Engineer: The target is the transposase for insertion sequence element IS21-like C-terminal domain-containing protein, from Corynebacterium.

Target sequence: MFGVRPAVRLPRNYYVTVDTNQYSVDPTFIDRLVTVRSTLDEIAVTGPHGEPAAVHPRHWGQHKVITDPAHTQTARAMRRDLATASERFQPDTAVDIADLSIYDHIA

Starting nanobody, numbered sequentially along the chain: EVQLVESGGGLVQAGGSLRLSCAASGSISSIINTGWYRQAPGKQRVVVASILDDGSIYYSNSVKGRFTISRDNAKNTVYLQMNSLKPEDTAVYYCWLFAWGGRDYWGQGTQVTVSS

In silico complex, binder last:
Amino acid sequence: MFGVRPAVRLPRNYYVTVDTNQYSVDPTFIDRLVTVRSTLDEIAVTGPHGEPAAVHPRHWGQHKVITDPAHTQTARAMRRDLATASERFQPDTAVDIADLSIYDHIA
Amino acid sequence: EVQLVESGGGLVQAGGSLRLSCAASGSISSIINTGWYRQAPGKQRVVVASILDDGSIYYSNSVKGRFTISRDNAKNTVYLQMNSLKPEDTAVYYCWLFAWGGRDYWGQGTQVTVSS
Repeated sequence: MFGVRPAVRLPRNYYVTVDTNQYSVDPTFIDRLVTVRSTLDEIAVTGPHGEPAAVHPRHWGQHKVITDPAHTQTARAMRRDLATASERFQPDTAVDIADLSIYDHIA
Repeated sequence: EVQLVESGGGLVQAGGSLRLSCAASGSISSIINTGWYRQAPGKQRVVVASILDDGSIYYSNSVKGRFTISRDNAKNTVYLQMNSLKPEDTAVYYCWLFAWGGRDYWGQGTQVTVSS
């Protein structure tokens, strides 16, 4: 009845892929294992200890990017914190912060 | 809308016990899993215990052997029995109930304070 995929490490862009479509996940789970679960109507993602990480309506098109605005908001806050830390050390990390924003176009 | 109501927190001396309850109100879709976070002042929430959809149970190393999670499906209630409490267990404890239907469900939190 329900589809469960093997756990995967959440990449830095904080999306998981189901049937060519990408679904956002709470960015606090970046680099942690997440498990994707699906029904005909929904996508759900859990963290390594069962923590709620995302729920989305399932989309049956191709190459769609589905974003929960709360995840984008969390990612922006994390990006501000990283930029502040980079300013103190002055390393070459400022470019990486800009790369996070290129995925933020789906309402 | 489903609301989760936590109870059973309070002030207790080290070595004591508390039993937290988390009752769901309203209609609930199929449950994926349930569990408890805690959040100490100035820190992020961390998972303390959870019951997964296959019935397996997780405990953090800091509470293993002292805390027991259980649930009563007929009452839509999750319990956390906390024994041998220590001052470092002081935190706000939140339950969650993760279910199909497009929303995460979290409780309001209940304060547990363990005095030495």

Analyst: Every structure and effect described here comes from computational prediction rather than measurement.

Engineer: Is the nanobody with N33Y and F98N expected to bind the target worse than the starting design?

Analyst: Yes, far worse, so the start remains our reference. There, N33 in CDR1 hydrogen-bonds to the backbone of target G50, while F98 in CDR3 lies against target A44, T46, P52 and V55. The variant has no reliable pose. Tyrosine may crowd the backbone contact, and asparagine is a poor match for that largely nonpolar patch, but either could be responsible.

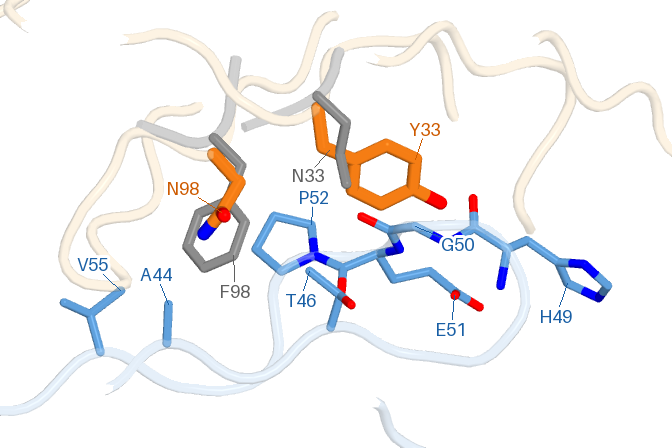
F98N and N33Y overlaid on the earlier pose near target A44, T46, G50 and P52, with old side chains gray, new ones orange and target residues blue. These views use one predicted model apiece and draw its polar contacts as dashes; a bond that most other predictions lack is treated as absent in the text.

Engineer: Predict the consequence of L52E with D104V for target engagement.

Analyst: Probably stronger engagement, and this design becomes the reference. In CDR2, L52 only grazes target H49 and G50; the glutamate grazes R5, R37 and G50. Nearby, binder D54 gains a salt bridge to target R5, although N33 loses its packing against G50. In CDR3, valine rests on target P52 as aspartate did. An acid near arginines and a nonpolar group against proline both make chemical sense, but their contributions can't be separated.

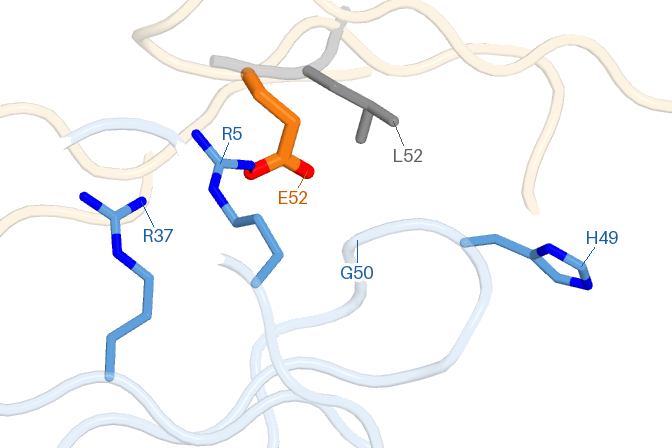
L52E with target R5, R37, H49 and G50.

Engineer: Is the design with I32D and G102Y a predicted improvement over the reference?

Analyst: No, it's a large step backward, with no dependable placement on the target. In the reference, I32 in CDR1 leans on target R37, and the backbone of G102 in CDR3 hydrogen-bonds to target E42. Aspartate gives up a nonpolar surface, whatever its charge offers, and tyrosine may disturb a loop shape that relies on glycine's flexibility.

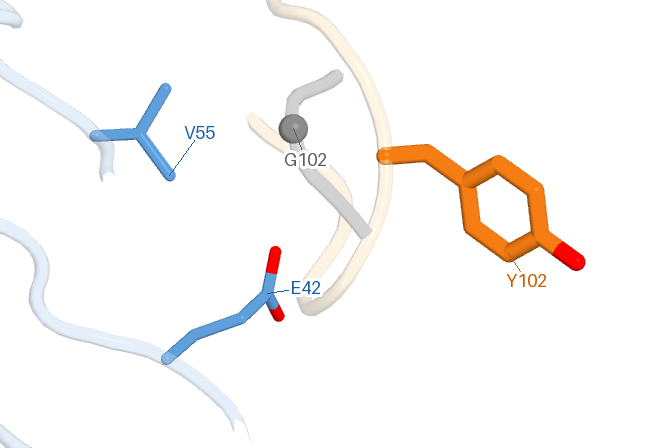
G102Y overlaid on the earlier pose, beside target E42 and V55.

Engineer: How does N33Q with Y58H fare in the predictions?

Analyst: It fares much worse. The reference uses N33 for its hydrogen bond to target G50, and Y58 in CDR2 to pack against target H49. Glutamine keeps the amide but carries it one carbon farther out, possibly overshooting, while histidine offers a smaller ring. With no trustworthy pose, neither explanation can be checked.

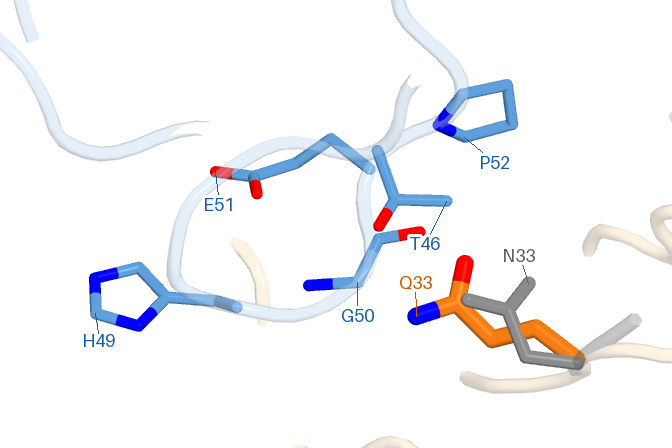
N33Q overlaid on the earlier pose, near target T46, H49, G50 and E51.

Engineer: What's the modelled binding outcome of N33R with S50K?

Analyst: A large reduction, with no convincing pose. Binder N33 and S50, the latter in CDR2, normally hydrogen-bond to the backbone of target G50 and H49, respectively. Short polar side chains suit such close contacts. Long, positive ones probably don't fit, and they bring like charge toward the target's R5 and R37.

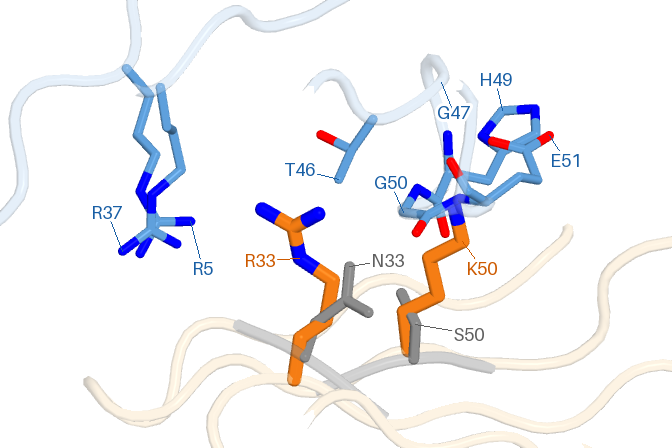
N33R and S50K overlaid on the earlier pose, near target R5, R37, H49 and G50.

Engineer: What happens to predicted binding if we go with S50Q and D53N?

Analyst: It gets much weaker. Binder S50 reaches the backbone of target H49, and D53 in CDR2 forms salt bridges with target R5 and R37. Glutamine can hydrogen-bond but needs more room; asparagine keeps aspartate's shape but loses its charge. The variant's position is too uncertain to show which matters more.

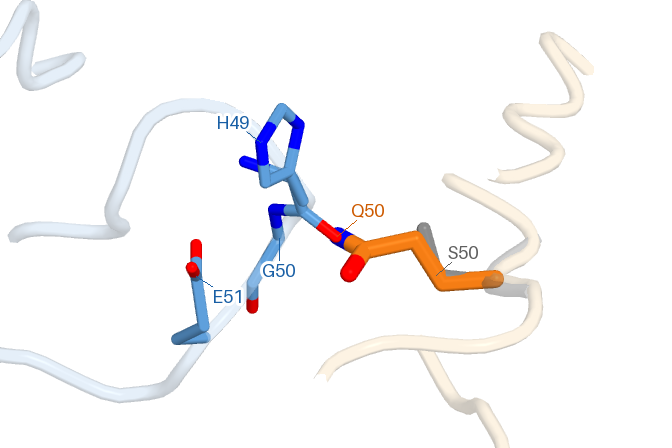
S50Q overlaid on the earlier pose, beside target H49, G50 and E51.

Engineer: Is the design with I32H and D54W expected to bind worse?

Analyst: Yes, far worse. These substitutions remove the isoleucine against target R37 and the CDR2 aspartate paired with target R5. Aromatic rings can stack on arginine, but no credible pose emerges to support that here. Added bulk, lost charge or both may be to blame.

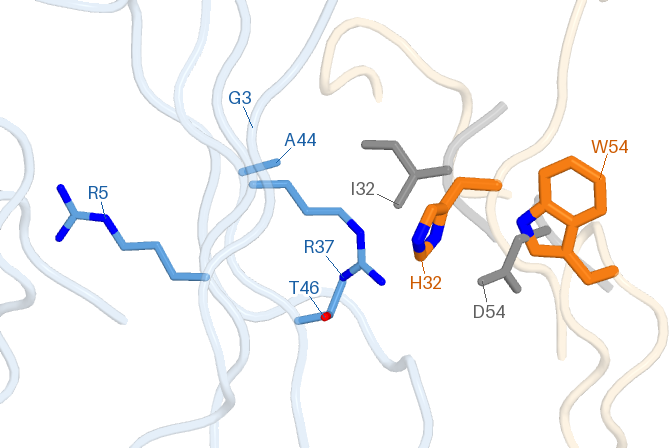
I32H and D54W with target R5, R37, A44 and T46.

Engineer: Predict the consequence of D53N with F98H for engagement.

Analyst: Probably much weaker engagement, and here the contacts show what changes. Binder N53 has no lasting target contact, so the salt bridges to R5 and R37 vanish, as does D54's bridge to R5. H98 keeps only target P52 of phenylalanine's partners, losing A44, T46 and V55. Both the charge pairing and the nonpolar packing erode, and each plausibly contributes.

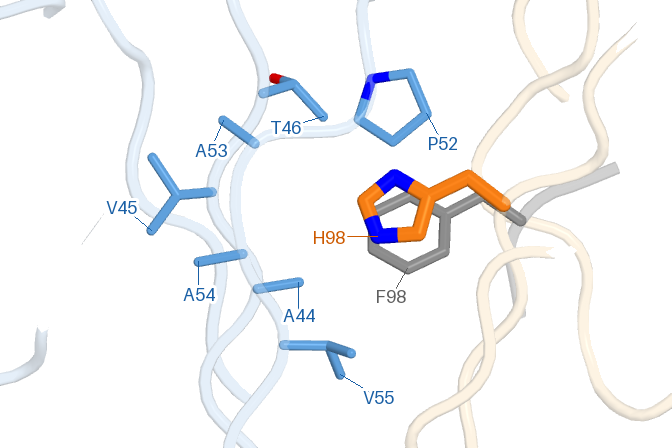
F98H with target A44, T46, P52 and V55.

Engineer: Does Y58W with F98A improve on the reference in the predictions?

Analyst: No, it's a big step backward, and no reliable pose is found. Alanine is nonpolar but presumably too short to cover the target patch from A44 to V55 as F98 does. Tryptophan also puts a larger ring where Y58 meets target H49, so the loss can't be assigned to alanine alone.

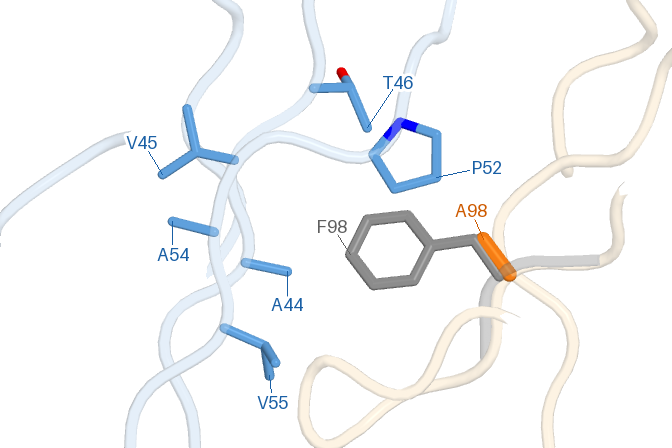
F98A overlaid on the earlier pose, facing target A44, T46, P52 and V55.

Engineer: Briefly, how is F98W with G101N predicted to fare?

Analyst: It fares far worse, without a dependable pose. Tryptophan preserves the aromatic character of F98 but may be too large for the space by target T46 and P52. Alternatively, adding a side chain at G101 may distort the CDR3 backbone that hydrogen-bonds to target E42.

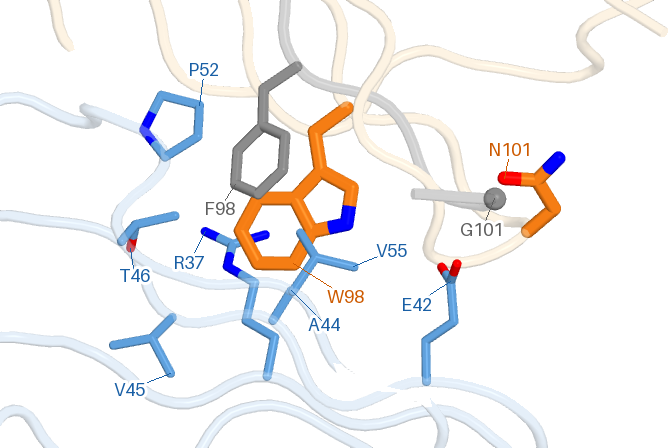
F98W and G101N with target E42, A44, T46, P52 and V55.

Engineer: What's the computed binding outcome of S50L with W100K?

Analyst: A steep reduction, and the model can't place the binder with confidence. Leucine lacks the hydroxyl that S50 offers to the backbone of target H49. In CDR3, W100 spreads across target R37, S38, T39, E42 and A44. Lysine could in principle pair with E42, but it lacks that broad, flat surface and might be repelled by R37.

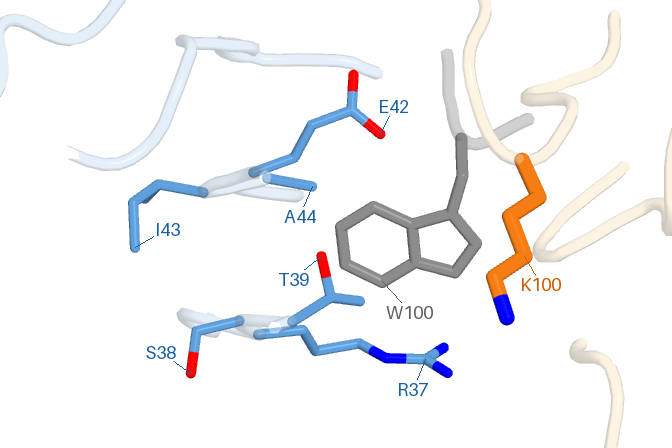
W100K overlaid on the earlier pose, near target R37, S38, T39, E42 and A44.

Engineer: What happens to modelled binding with N33S and S56T?

Analyst: It improves, and both substitutions enter the reference. Binder S33 keeps the hydrogen bond to the backbone of target G50 and also packs against that residue. Binder E52 now packs on G50 too, W96 shifts its contact from target G50 to E51, and D54 loses its bridge to R5. Position 56 in CDR2 makes no steady contact with either side chain. A closer fit through the smaller serine seems likely, given the designs with larger residues at 33, though threonine could help indirectly.

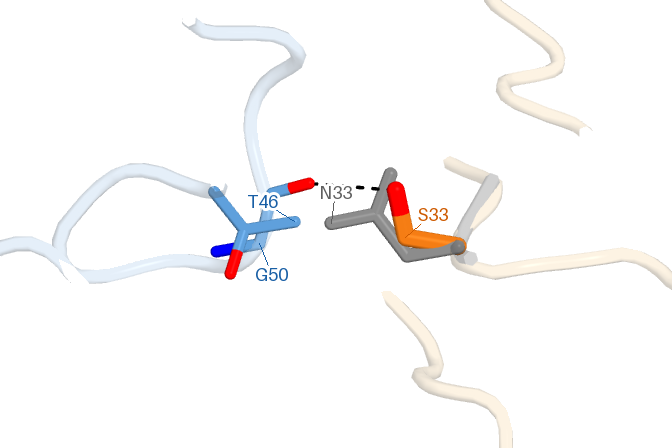
N33S beside target T46 and G50, with the old binder overlaid on the new pose.

Engineer: Is the design with Y58H and F98I predicted to bind worse?

Analyst: Yes, worse. Binder H58 still packs against target H49 and adds a hydrogen bond to it. I98 keeps target T46, P52 and V55 but loses A44, while binder V104 picks up V55. Isoleucine may be an incomplete replacement for the ring, or histidine may cost something despite its new bond. Since Y58H is compatible with a pose here, N33Q looks the likelier problem in their earlier pairing.

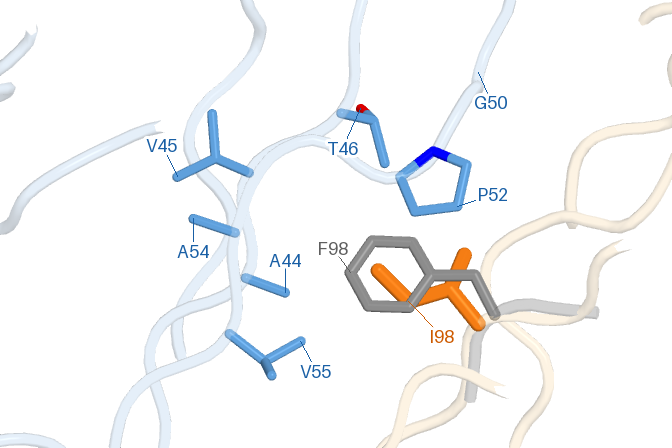
F98I with target A44, T46, P52 and V55.

Engineer: Predict the consequence of I28V with R103G for engagement.

Analyst: Probably stronger engagement, making this the new reference. Neither position 28 in CDR1 nor 103 in CDR3 touches the target consistently, before or after, and framework Y37 of the binder loses its contact with target E51. The contacts don't explain the gain. An effect on loop shape or overall charge is conceivable.

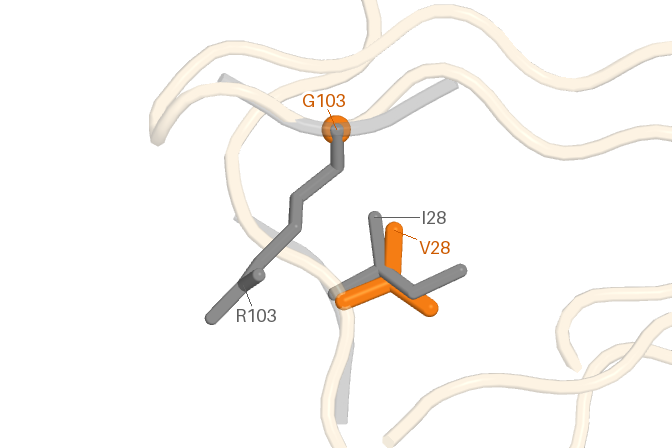
I28V and R103G, with no target residue close enough to be drawn.

Engineer: Is Y58H with W100S a predicted improvement over the reference?

Analyst: No, it's a step backward. Binder H58 still lies against target H49, but S100 merely brushes E42, abandoning tryptophan's packing on R37, S38, T39 and A44. The pose shifts, binder G102 loses its hydrogen bond to E42, and framework W106 leaves target P52. This suggests that W100 helps seat the whole CDR3 loop, although Y58H may share the cost.

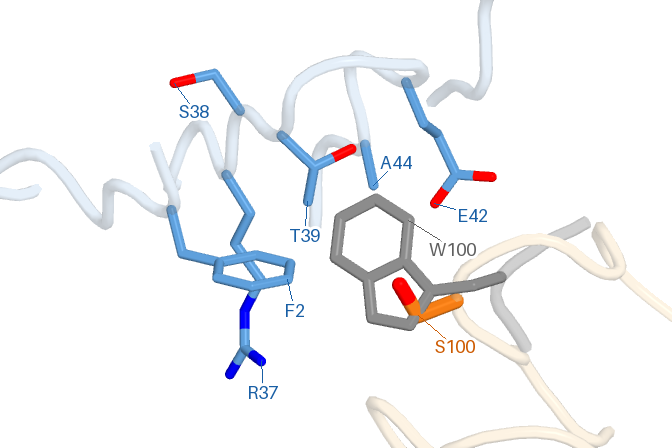
W100S with target R37, S38, T39, E42 and A44.

Engineer: In short, how does S50D with F98G fare in the model?

Analyst: It fares far worse, with no credible pose. Glycine removes the whole side chain that covers target A44, T46, P52 and V55, and may loosen CDR3. Aspartate at binder position 50 is short, but unlike serine it normally can't donate a hydrogen bond, which could spoil the contact with the backbone of target H49.

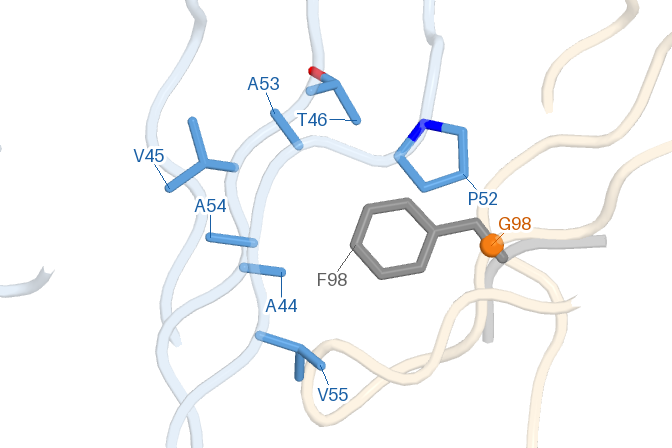
F98G overlaid on the earlier pose, facing target A44, T46, P52 and V55.

Engineer: What's the expected binding outcome of E52D with Y58N?

Analyst: A reduction, so the reference stands. By this stage binder E52 forms a salt bridge with target R37 and packs on G50. The shorter aspartate keeps the bridge but loses the packing, and N58 hardly reaches target H49, where tyrosine's ring rested. With the charge pairing intact, lost surface contact at one or both positions is the likely cause.

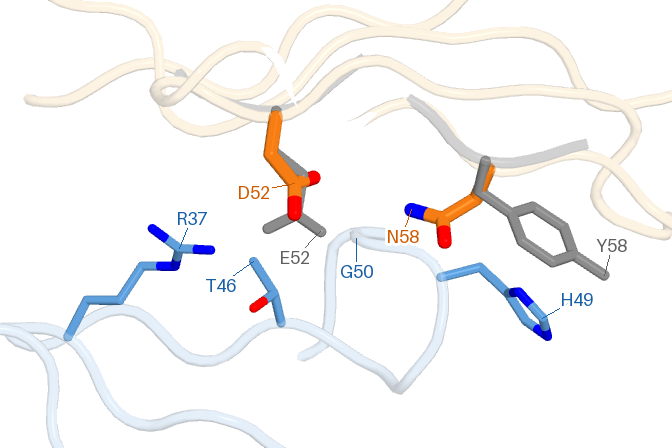
E52D and Y58N with target R37, T46, H49 and G50.

Engineer: Which design is best overall?

Analyst: The one carrying I28V, N33S, L52E, S56T, R103G and D104V. It is predicted to bind far better than the start, with a confidently modelled interface.

Its sequence is: EVQLVESGGGLVQAGGSLRLSCAASGSVSSIISTGWYRQAPGKQRVVVASIEDDGTIYYSNSVKGRFTISRDNAKNTVYLQMNSLKPEDTAVYYCWLFAWGGGVYWGQGTQVTVSS

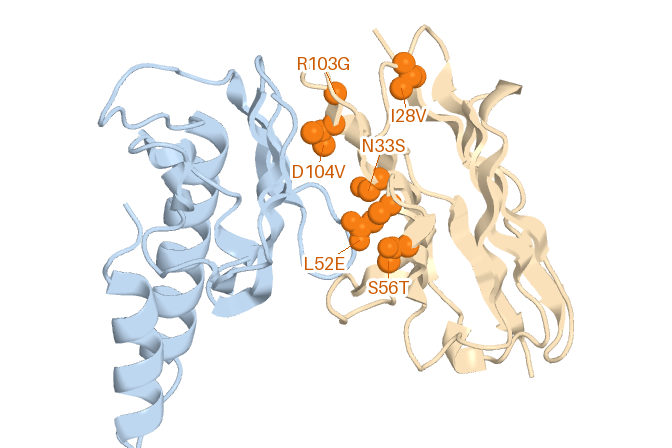
The final complex, with the target pale blue, the binder pale orange and side chains that differ from the start as orange spheres.

Engineer: What does this target want from a binder?

Analyst: The predictions favor large aromatic side chains in CDR3: F98 over target A44, T46, P52 and V55, and W100 across R37, S38, T39, E42 and A44. Binder G101 and G102 present their backbone to target E42, while W96, V104 and W106 gather around target P52.

At the target's H49–G50 loop, they favor small hydrogen-bonding residues, binder S33 and S50, with Y58 and framework V47 packing against H49. Target R37 suits the acidic E52 and D53, with I32 alongside.

Because the substitutions come in pairs, individual preferences remain inferences. The predictions argue against bulky or charged residues at binder positions 33 and 50, neutralizing D53, replacing the glycines at 101 and 102, and giving up F98, W100 or Y58.